The starting design was a nanobody (VHH) set against a largely helical patch of ribonuclease VapC from Bacteroidota. All structures and effects described here were predicted by computation, not measured.

Target sequence: MNEPLLFDTSVWIDFLNKKSTPGADLLERYILSDDQIYLTPTILQEILQGIRDDAKYEQTKDTLAYFNVLDLPPVQAAIGAADLYRTLRKKGTTIRKSNDCLIAYYALEFSITLVHNDSDFDQIEQYTDLKVWSF

Starting nanobody: QVQLAETGGGLVQPGGARTLSCAASESIYGFFRLGWYRQAPGKPRELVAEIYVMGVEKYGDSLKGRFTISRDNAANTVNLQMNNLAPEDTALYYCNARLRVNGVSRDYWGQGTQVTVSS

The two are predicted to dock like this:
Amino acid sequence: MNEPLLFDTSVWIDFLNKKSTPGADLLERYILSDDQIYLTPTILQEILQGIRDDAKYEQTKDTLAYFNVLDLPPVQAAIGAADLYRTLRKKGTTIRKSNDCLIAYYALEFSITLVHNDSDFDQIEQYTDLKVWSF
Amino acid sequence: QVQLAETGGGLVQPGGARTLSCAASESIYGFFRLGWYRQAPGKPRELVAEIYVMGVEKYGDSLKGRFTISRDNAANTVNLQMNNLAPEDTALYYCNARLRVNGVSRDYWGQGTQVTVSS
């Protein structure tokens, strides 16, 4: 069994669009090996809201339910993400996507390694204990 | 208890086509992997095709392009389209479903359906 991984939205989108990227290829390998794959509620929302075709939306929604979704009290997560954003700003780093702080907060709280294709997470890793997958 | 029933076998002429169907007694939405395997007399069982959650497909050596796996969640079936059949494809074809129950993988097998490609 390989370590559990949290796959960020950009990796899921590349995978679903059949784009070959290191993250999408890793996700495919995790599926084939039945290794532990995680999402957050925010990642789930971002994946699903981007699907325009109703049939594809329903299929993706049902199959994503197979994977594990990290669960935190939503007010705790909101406050934690806001604190993270403010801390990074005080260190001179402004995260472009506010959802990335929320996703990072989930990864930090569960000590789970994040697979991503978004430089925001590299910046967050620089100032936190966030674990980011190295390719 | 999941039960699988294969249909679509029989005698086929070389170069012909055939679709095998595997009907499941329960919904296949939650199954991690669905697959087709075959065993010819005197040979070990081999992978024909597998379809994983999120639609990832895997094929046995030299079968991709001639054989196509699909699932029909509404009909609760996993199907195998076989094209350009040759005598070497003669085998008993088995359906398999794998799911995870409380962290343990469980496999369910059908009884098999015979495909015979005449010379």
């Amino acid at each position: 069994m390989n370590e559990p991984l949290l796959f960020d939205t950009s990796v899921w989108i590349d995978f679903l669009n059949k784009k070959s990227t290191p993250g999408a290829d890793l996700l495919e390998r995790y599926i084939l090996s039945d290794d532990q794959i995680y999402l957050t509620p925010t990642i789930l929302q971002e994946i699903l809201q981007g699907i325009r075709d109703d049939a594809k939306y329903e299929q993706t929604k049902d199959t994503l339910a197979y994977f594990n979704v990290l669960d935190l009290p939503p007010v705790q997560a909101a406050i934690g993400a806001a604190d993270l954003y403010r801390t990074l700003r005080k260190k001179g780093t402004t995260i472009r996507k506010s959802n990335d702080c929320l996703i990072a907060y989930y990864a930090l709280e569960f000590s789970i390694t994040l697979v991503h294709n978004d430089s925001d997470f590299d910046q967050i890793e620089q100032y936190t204990d966030l674990k980011v997958w190295s390719f | 208890q999941v039960q699988l029933a294969e249909t679509g076998g029989g005698l086929v002429q070389p170069g012909g086509a055939r679709t095998l169907s595997c009907a499941a007694s329960e919904s296949i939405y939650g199954f991690f992997r669905l697959g087709w395997y075959r065993q010819a007399p005197g040979k070990p069982r081999e992978l024909v095709a597998e379809i994983y959650v999120m639609g990832v497909e895997k094929y046995g050596d030299s079968l991709k392009g001639r054989f196509t796996i699909s699932r029909d969640n509404a009909a609760n079936t996993v199907n195998l389209q076989m094209n350009n059949l040759a005598p070497e494809d003669t085998a008993l074809y088995y359906c398999n479903a794998r799911l995870r129950v409380n962290g343990v993988s469980r496999d369910y097998w059908g009884q098999g359906t015979q495909v015979t490609v005449s010379s």

Numbering runs sequentially along each chain, not by an antibody scheme. In the binder's CDR2 loop, Y52, V53, M54 and V56 covered a mostly hydrophobic surface that included target F15, I31, L32 and F67. From CDR1, Y29 lay against target D62, and F32 against target I31, D34 and Y66. In CDR3, R100 formed a salt bridge with target D34. Each variant was made from the best design so far, the baseline, and compared with it.

The first mutation, M54F, replaced a CDR2 methionine that touched target F15, I31, T63, L64 and F67. The variant's predicted affinity increased, and it became the baseline. The phenylalanine kept target F15, T63 and F67, reached W12 and L16, and hydrogen-bonded through its backbone to K18. Elsewhere, binder R98 gained a salt bridge with target D34. A broad, rigid ring probably filled this aromatic-rich pocket better than a flexible chain.

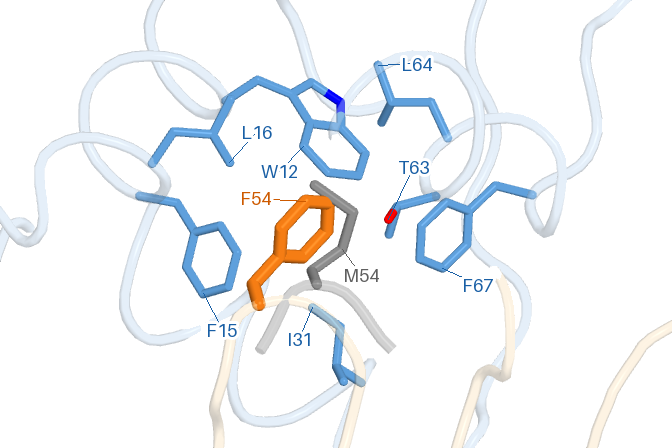
M54F among target W12, F15, L16, T63 and F67, with the old side chain in gray, the new one in orange and target residues in blue. Dashes in these pictures mark polar contacts in a single prediction; the discussion ignores those that don't recur across predictions.

G30A added a methyl group to a CDR1 glycine that had no lasting contact with the target. The computed effect on binding was neutral, so the baseline stayed. The backbones of binder A30 and F31 both formed hydrogen bonds to target Y66, a reminder that new contacts need not add up to a gain.

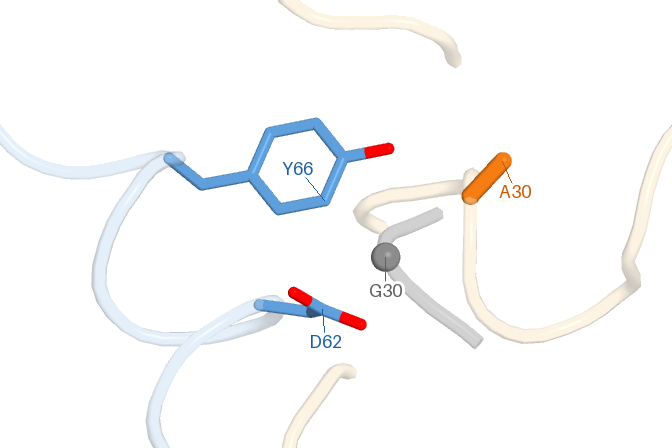
G30A beside target D62 and Y66.

F54P put proline in place of the ring seated among target W12, F15, L16, T63 and F67. Computationally, this variant bound far less favorably than the baseline and was dropped. It could not be placed on the target with confidence. Proline removes the aromatic surface, lacks a backbone NH and restricts the loop's shape, and any of these could have contributed.

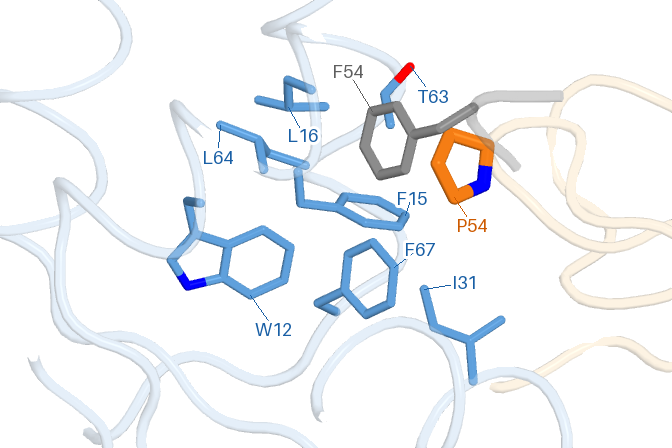
F54P with target W12, F15, L16, T63 and F67.

The binder was next changed by Y29Q and R100E. In the baseline, Y29 rested on target Q59, while R100 lay against target Y66 and hydrogen-bonded to its backbone. Predicted binding was impaired, and neither mutation was kept. Q29 hydrogen-bonded to target D62, while E100 stayed against target Y66 without the hydrogen bond. A negative charge near target D34 may have been unwelcome, but the two mutations were not tested apart.

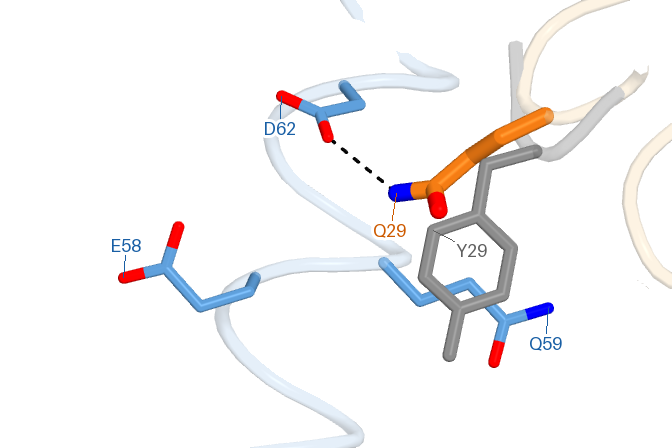
Y29Q near target E58, Q59 and D62.

F32I and F54Y altered two binder rings together: F32 touched target I31, D34, Y66 and F67, and F54 occupied the pocket around target F15. The pair seemed to hurt modelled binding severely and was discarded. No reliable pose emerged, so there were no contacts to show whether the lost ring, the added hydroxyl or their combination was responsible.

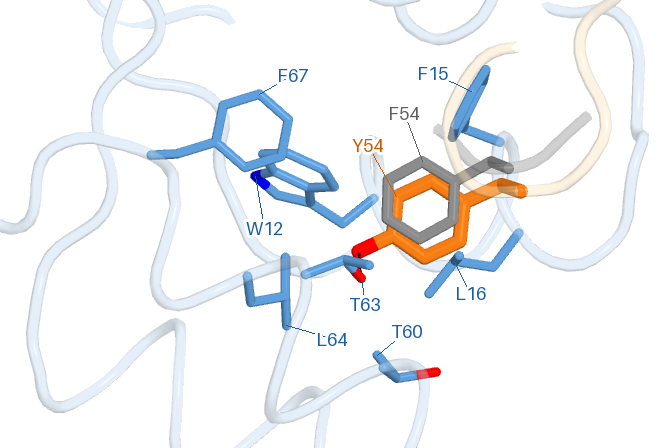
F54Y among target W12, F15, L16, T63 and F67.

V53T swapped a methyl for a hydroxyl on a CDR2 valine that leaned on target T63. The variant's expected affinity decreased, and valine stayed. The threonine hydrogen-bonded to target T63, but binder F32 lost target D34, and binder Y52 lost its hydrogen bond to the backbone of target L32. The new bond apparently did not repay those losses and the cost of taking a hydroxyl out of water.

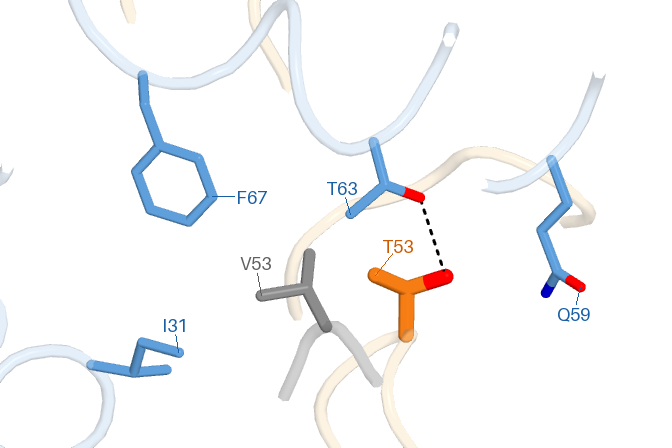
V53T with target I31, Q59, T63 and F67.

G30P, F32I, Y52I and V56S came as a group. G30 had no regular partner, F32 touched target I31, D34, Y66 and F67, Y52 met target I31 and L32, and V56 met target F15, E28 and L32. The predicted effect was strongly unfavorable, and the baseline stood. The variant had no trustworthy pose, plausibly because so much hydrophobic surface had gone. F32I had now appeared in two large setbacks, though never alone.

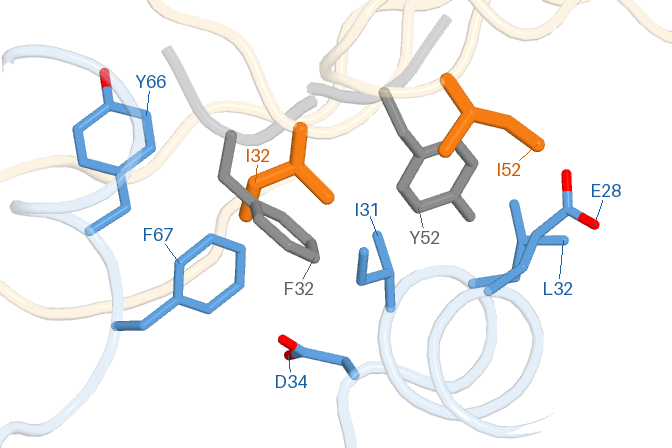
F32I and Y52I with target I31, L32, D34, Y66 and F67.

V56L and V101Y enlarged two binder valines, the first lying on target F15, E28 and L32, the second in CDR3 without a steady contact. In the computation, this variant bound more favorably and became the baseline. L56 added target I31 to the valine's contacts, while Y101 only grazed target A65 and Y66. The backbone of binder G30 also gained a hydrogen bond to target Y66. Fuller packing by leucine is a reasonable explanation, although the credit cannot be divided.

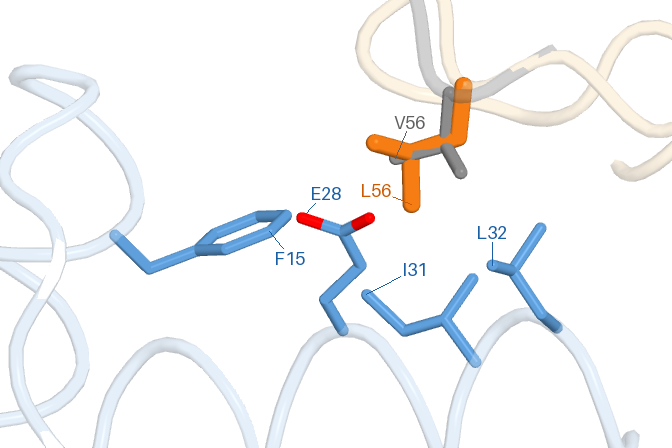
V56L against target F15, E28, I31 and L32.

The binder then received G30M, F31T, Y52L and L56M. G30 hydrogen-bonded to target Y66, which binder F31 just brushed. Y52 and L56 shared target I31 and L32, with the leucine also on target F15 and E28. A large predicted impairment followed, and the set was rejected. L52 lost target I31 and the hydrogen bond to the target L32 backbone, whereas the other positions kept their contacts and M30 added target D62. That casts suspicion on the loss of the ring at 52, without isolating it.

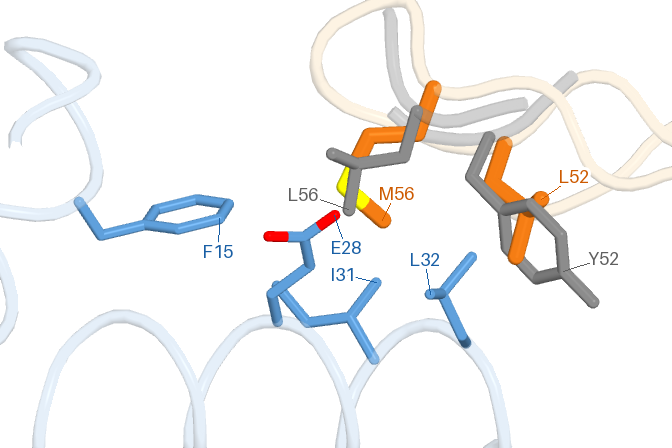
L56M and Y52L with target F15, E28, I31 and L32.

L56I exchanged the leucine on target F15, E28, I31 and L32 for its isomer. The change appeared to hurt computed binding, so leucine remained. Isoleucine touched the same residues, but in CDR3, N102 and G103 lost their backbone hydrogen bonds with the backbone of target A65 and Y66. Branching closer to the main chain may have altered how the binder sat, enough to affect another loop.

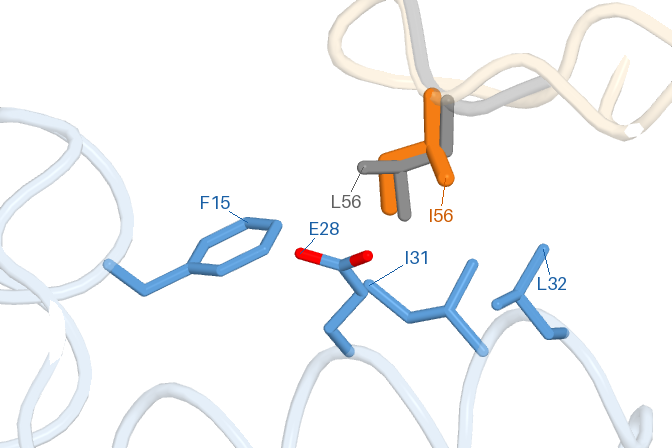
L56I against target F15, E28, I31 and L32.

K58I replaced a CDR2 lysine that only skimmed target L32. Predicted affinity fell, and the lysine was retained. Isoleucine did settle against target L32, yet the backbone bonds from binder N102 and G103 to target A65 and Y66 again disappeared. The local packing was probably worth less than the CDR3 pairing lost with it.

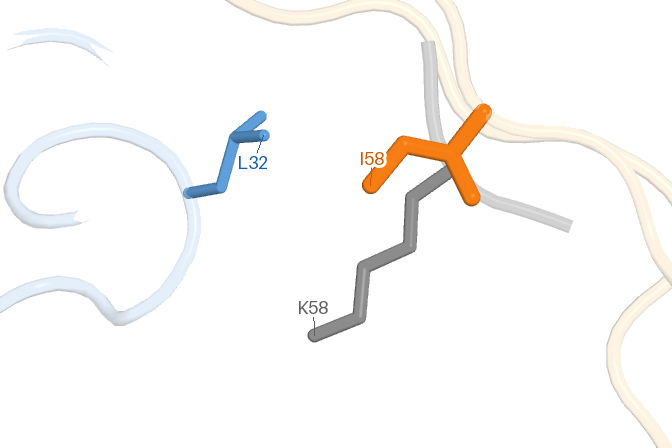
K58I beside target L32.

F31H put histidine in place of a CDR1 phenylalanine that scarcely reached target Y66. The modelled effect on binding was favorable, making this the baseline. H31 hydrogen-bonded to target D62 and lay against target A65 and Y66. Nearby contacts rearranged: binder R33 gained target Y66, while binder G30 and F32 lost it. A smaller, polar ring seemed to suit this acidic edge of the site.

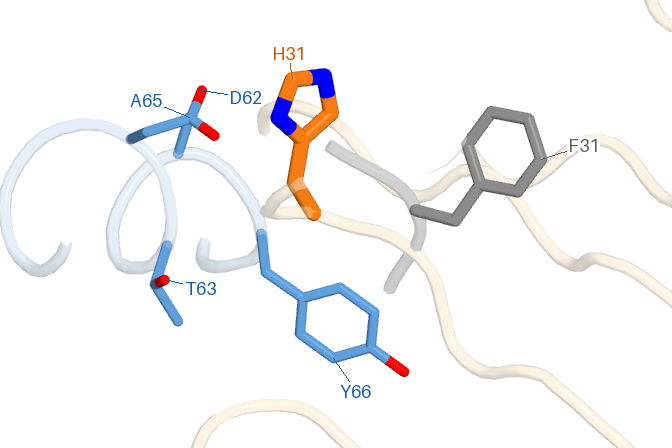
F31H with target D62, T63, A65 and Y66, the old binder laid onto the new pose.

H31F, Y52F, F54Y and R100K were made together. H31 had hydrogen-bonded to target D62, and Y52 to the backbone of target L32. F54 sat in the pocket around target F15, and R100 paired with target D34 while touching target Y66. Computationally, the variant bound better than the baseline and replaced it. Y54 hydrogen-bonded to target T63 and gained target I31, though it left target W12. F52 held target I31 and L32 without a hydrogen bond, K100 kept the arginine's contacts, and F31 gave up target D62. The tyrosine's combination of packing and hydrogen bonding may have helped, but no mutation was isolated. Its success here also suggests that the earlier F32I and F54Y setback came from F32I or from that particular background.

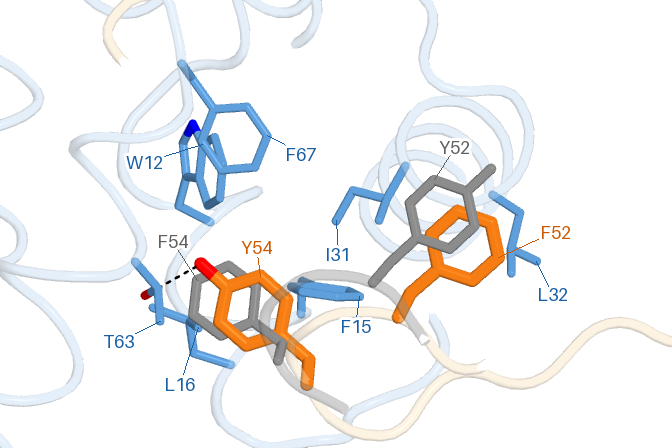
F54Y and Y52F with target F15, L16, I31, L32, T63 and F67.

D107N removed a negative charge from a CDR3 position with no persistent target contact. What followed was weaker predicted binding, and the aspartate stayed. N107 made no steady contact either, and binder Y29 gained a hydrogen bond to target Q59. The contacts do not explain this result.

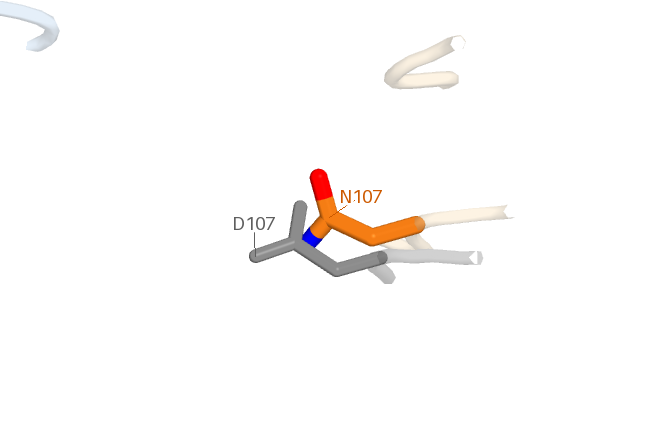
D107N, with no target residue close enough to be drawn.

Y54V placed valine where the tyrosine touched target F15, L16, I31, T63 and F67. The mutation seemed to hurt computed binding greatly and was not kept. Valine reached only target F15, the hydrogen bond to target T63 vanished, and the pose shifted. It was presumably too short to fill the pocket, consistent with a large ring anchoring the binder here.

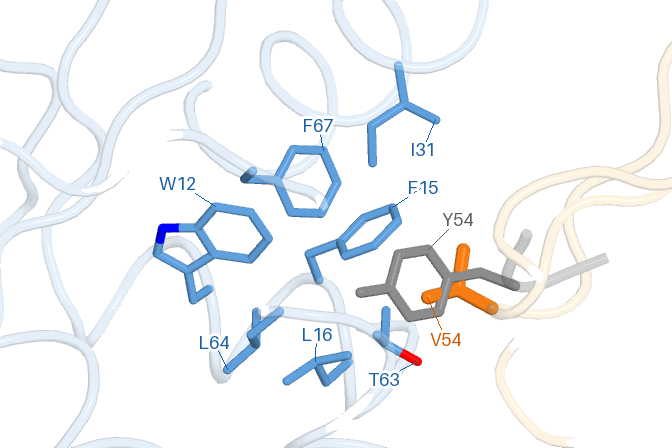
Y54V among target F15, L16, I31, T63 and F67.

R98K kept the positive charge of a CDR3 residue that formed a salt bridge with target D34. The variant's predicted affinity dropped sharply, so arginine remained. K98 found no stable partner and the binder shifted, with its R33 now pairing with target D34 and its F32 losing target I31 and D34. Charge alone was apparently insufficient, and arginine's longer reach and flat guanidinium group probably mattered.

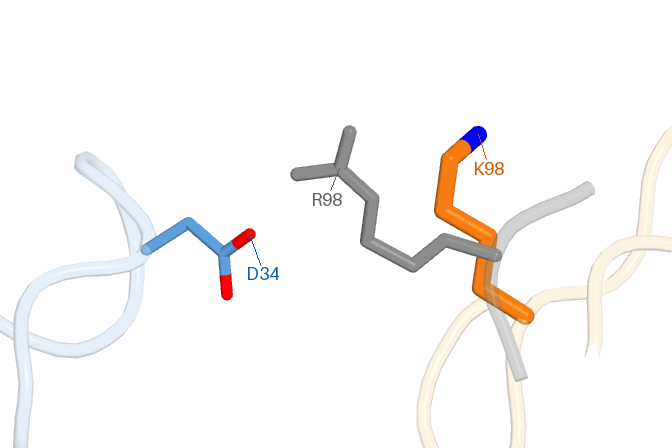
R98K with target D34.

Y29K, V53G, L56I and R98A spanned all three binding loops. Y29 lightly touched target Q59, D62 and Y66, and V53 rested on target T63 and Y66. L56 covered target F15, E28, I31 and L32, and R98 paired with target D34. The computed effect was highly unfavorable, and the baseline was unchanged. K29 and A98 had no lasting contacts, G53 made only glancing ones, and I56 lost target I31 and L32. The missing salt bridge and thinner packing probably both contributed, in line with the single mutations at 98 and 56.

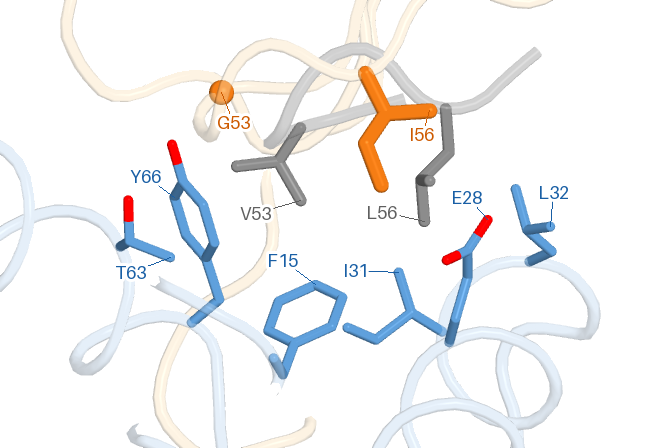
L56I and V53G with target F15, E28, I31, L32, T63 and Y66.

The best design overall was the variant made by H31F, Y52F, F54Y and R100K. It differed from the start by Y52F, M54Y, V56L, R100K and V101Y, position 31 having returned to phenylalanine. It was predicted to bind far better than the starting nanobody, and its interface was modelled with confidence.

Final nanobody: QVQLAETGGGLVQPGGARTLSCAASESIYGFFRLGWYRQAPGKPRELVAEIFVYGLEKYGDSLKGRFTISRDNAANTVNLQMNNLAPEDTALYYCNARLKYNGVSRDYWGQGTQVTVSS

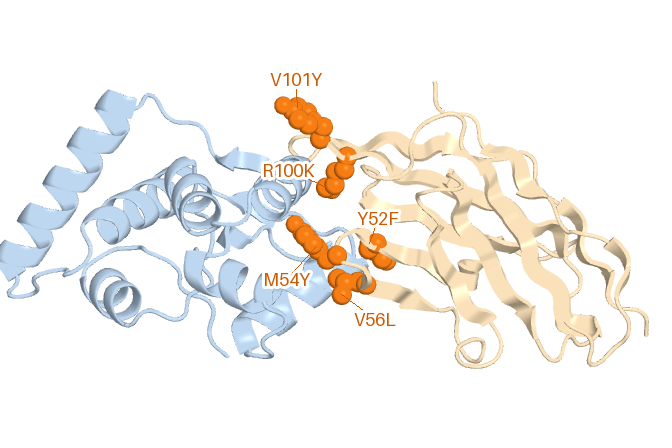
The whole final complex, with the target in pale blue, the binder in pale orange and side chains that differ from the start as orange spheres.

Against this target, the predictions favored a large aromatic residue at binder position 54, filling the pocket of target F15, L16 and F67. Phenylalanine served, as did tyrosine, which could also hydrogen-bond to target T63. Around that anchor they favored valine at 53, leucine at 56 and an aromatic ring at 52 over target I31 and L32. Phenylalanine at 32 also appeared worth keeping, though the evidence at 32 and 52 came only from combined mutations.

On the polar side, the predictions favored positive charge facing target D34: arginine specifically at binder position 98, and either arginine or lysine at 100. They also favored preserving the backbone pairing of binder N102 and G103 with target A65 and Y66, and retaining binder K58 and D107. They disfavored proline or valine at 54, threonine at 53, and isoleucine at 56 or 58, even where the new side chain made an attractive contact of its own.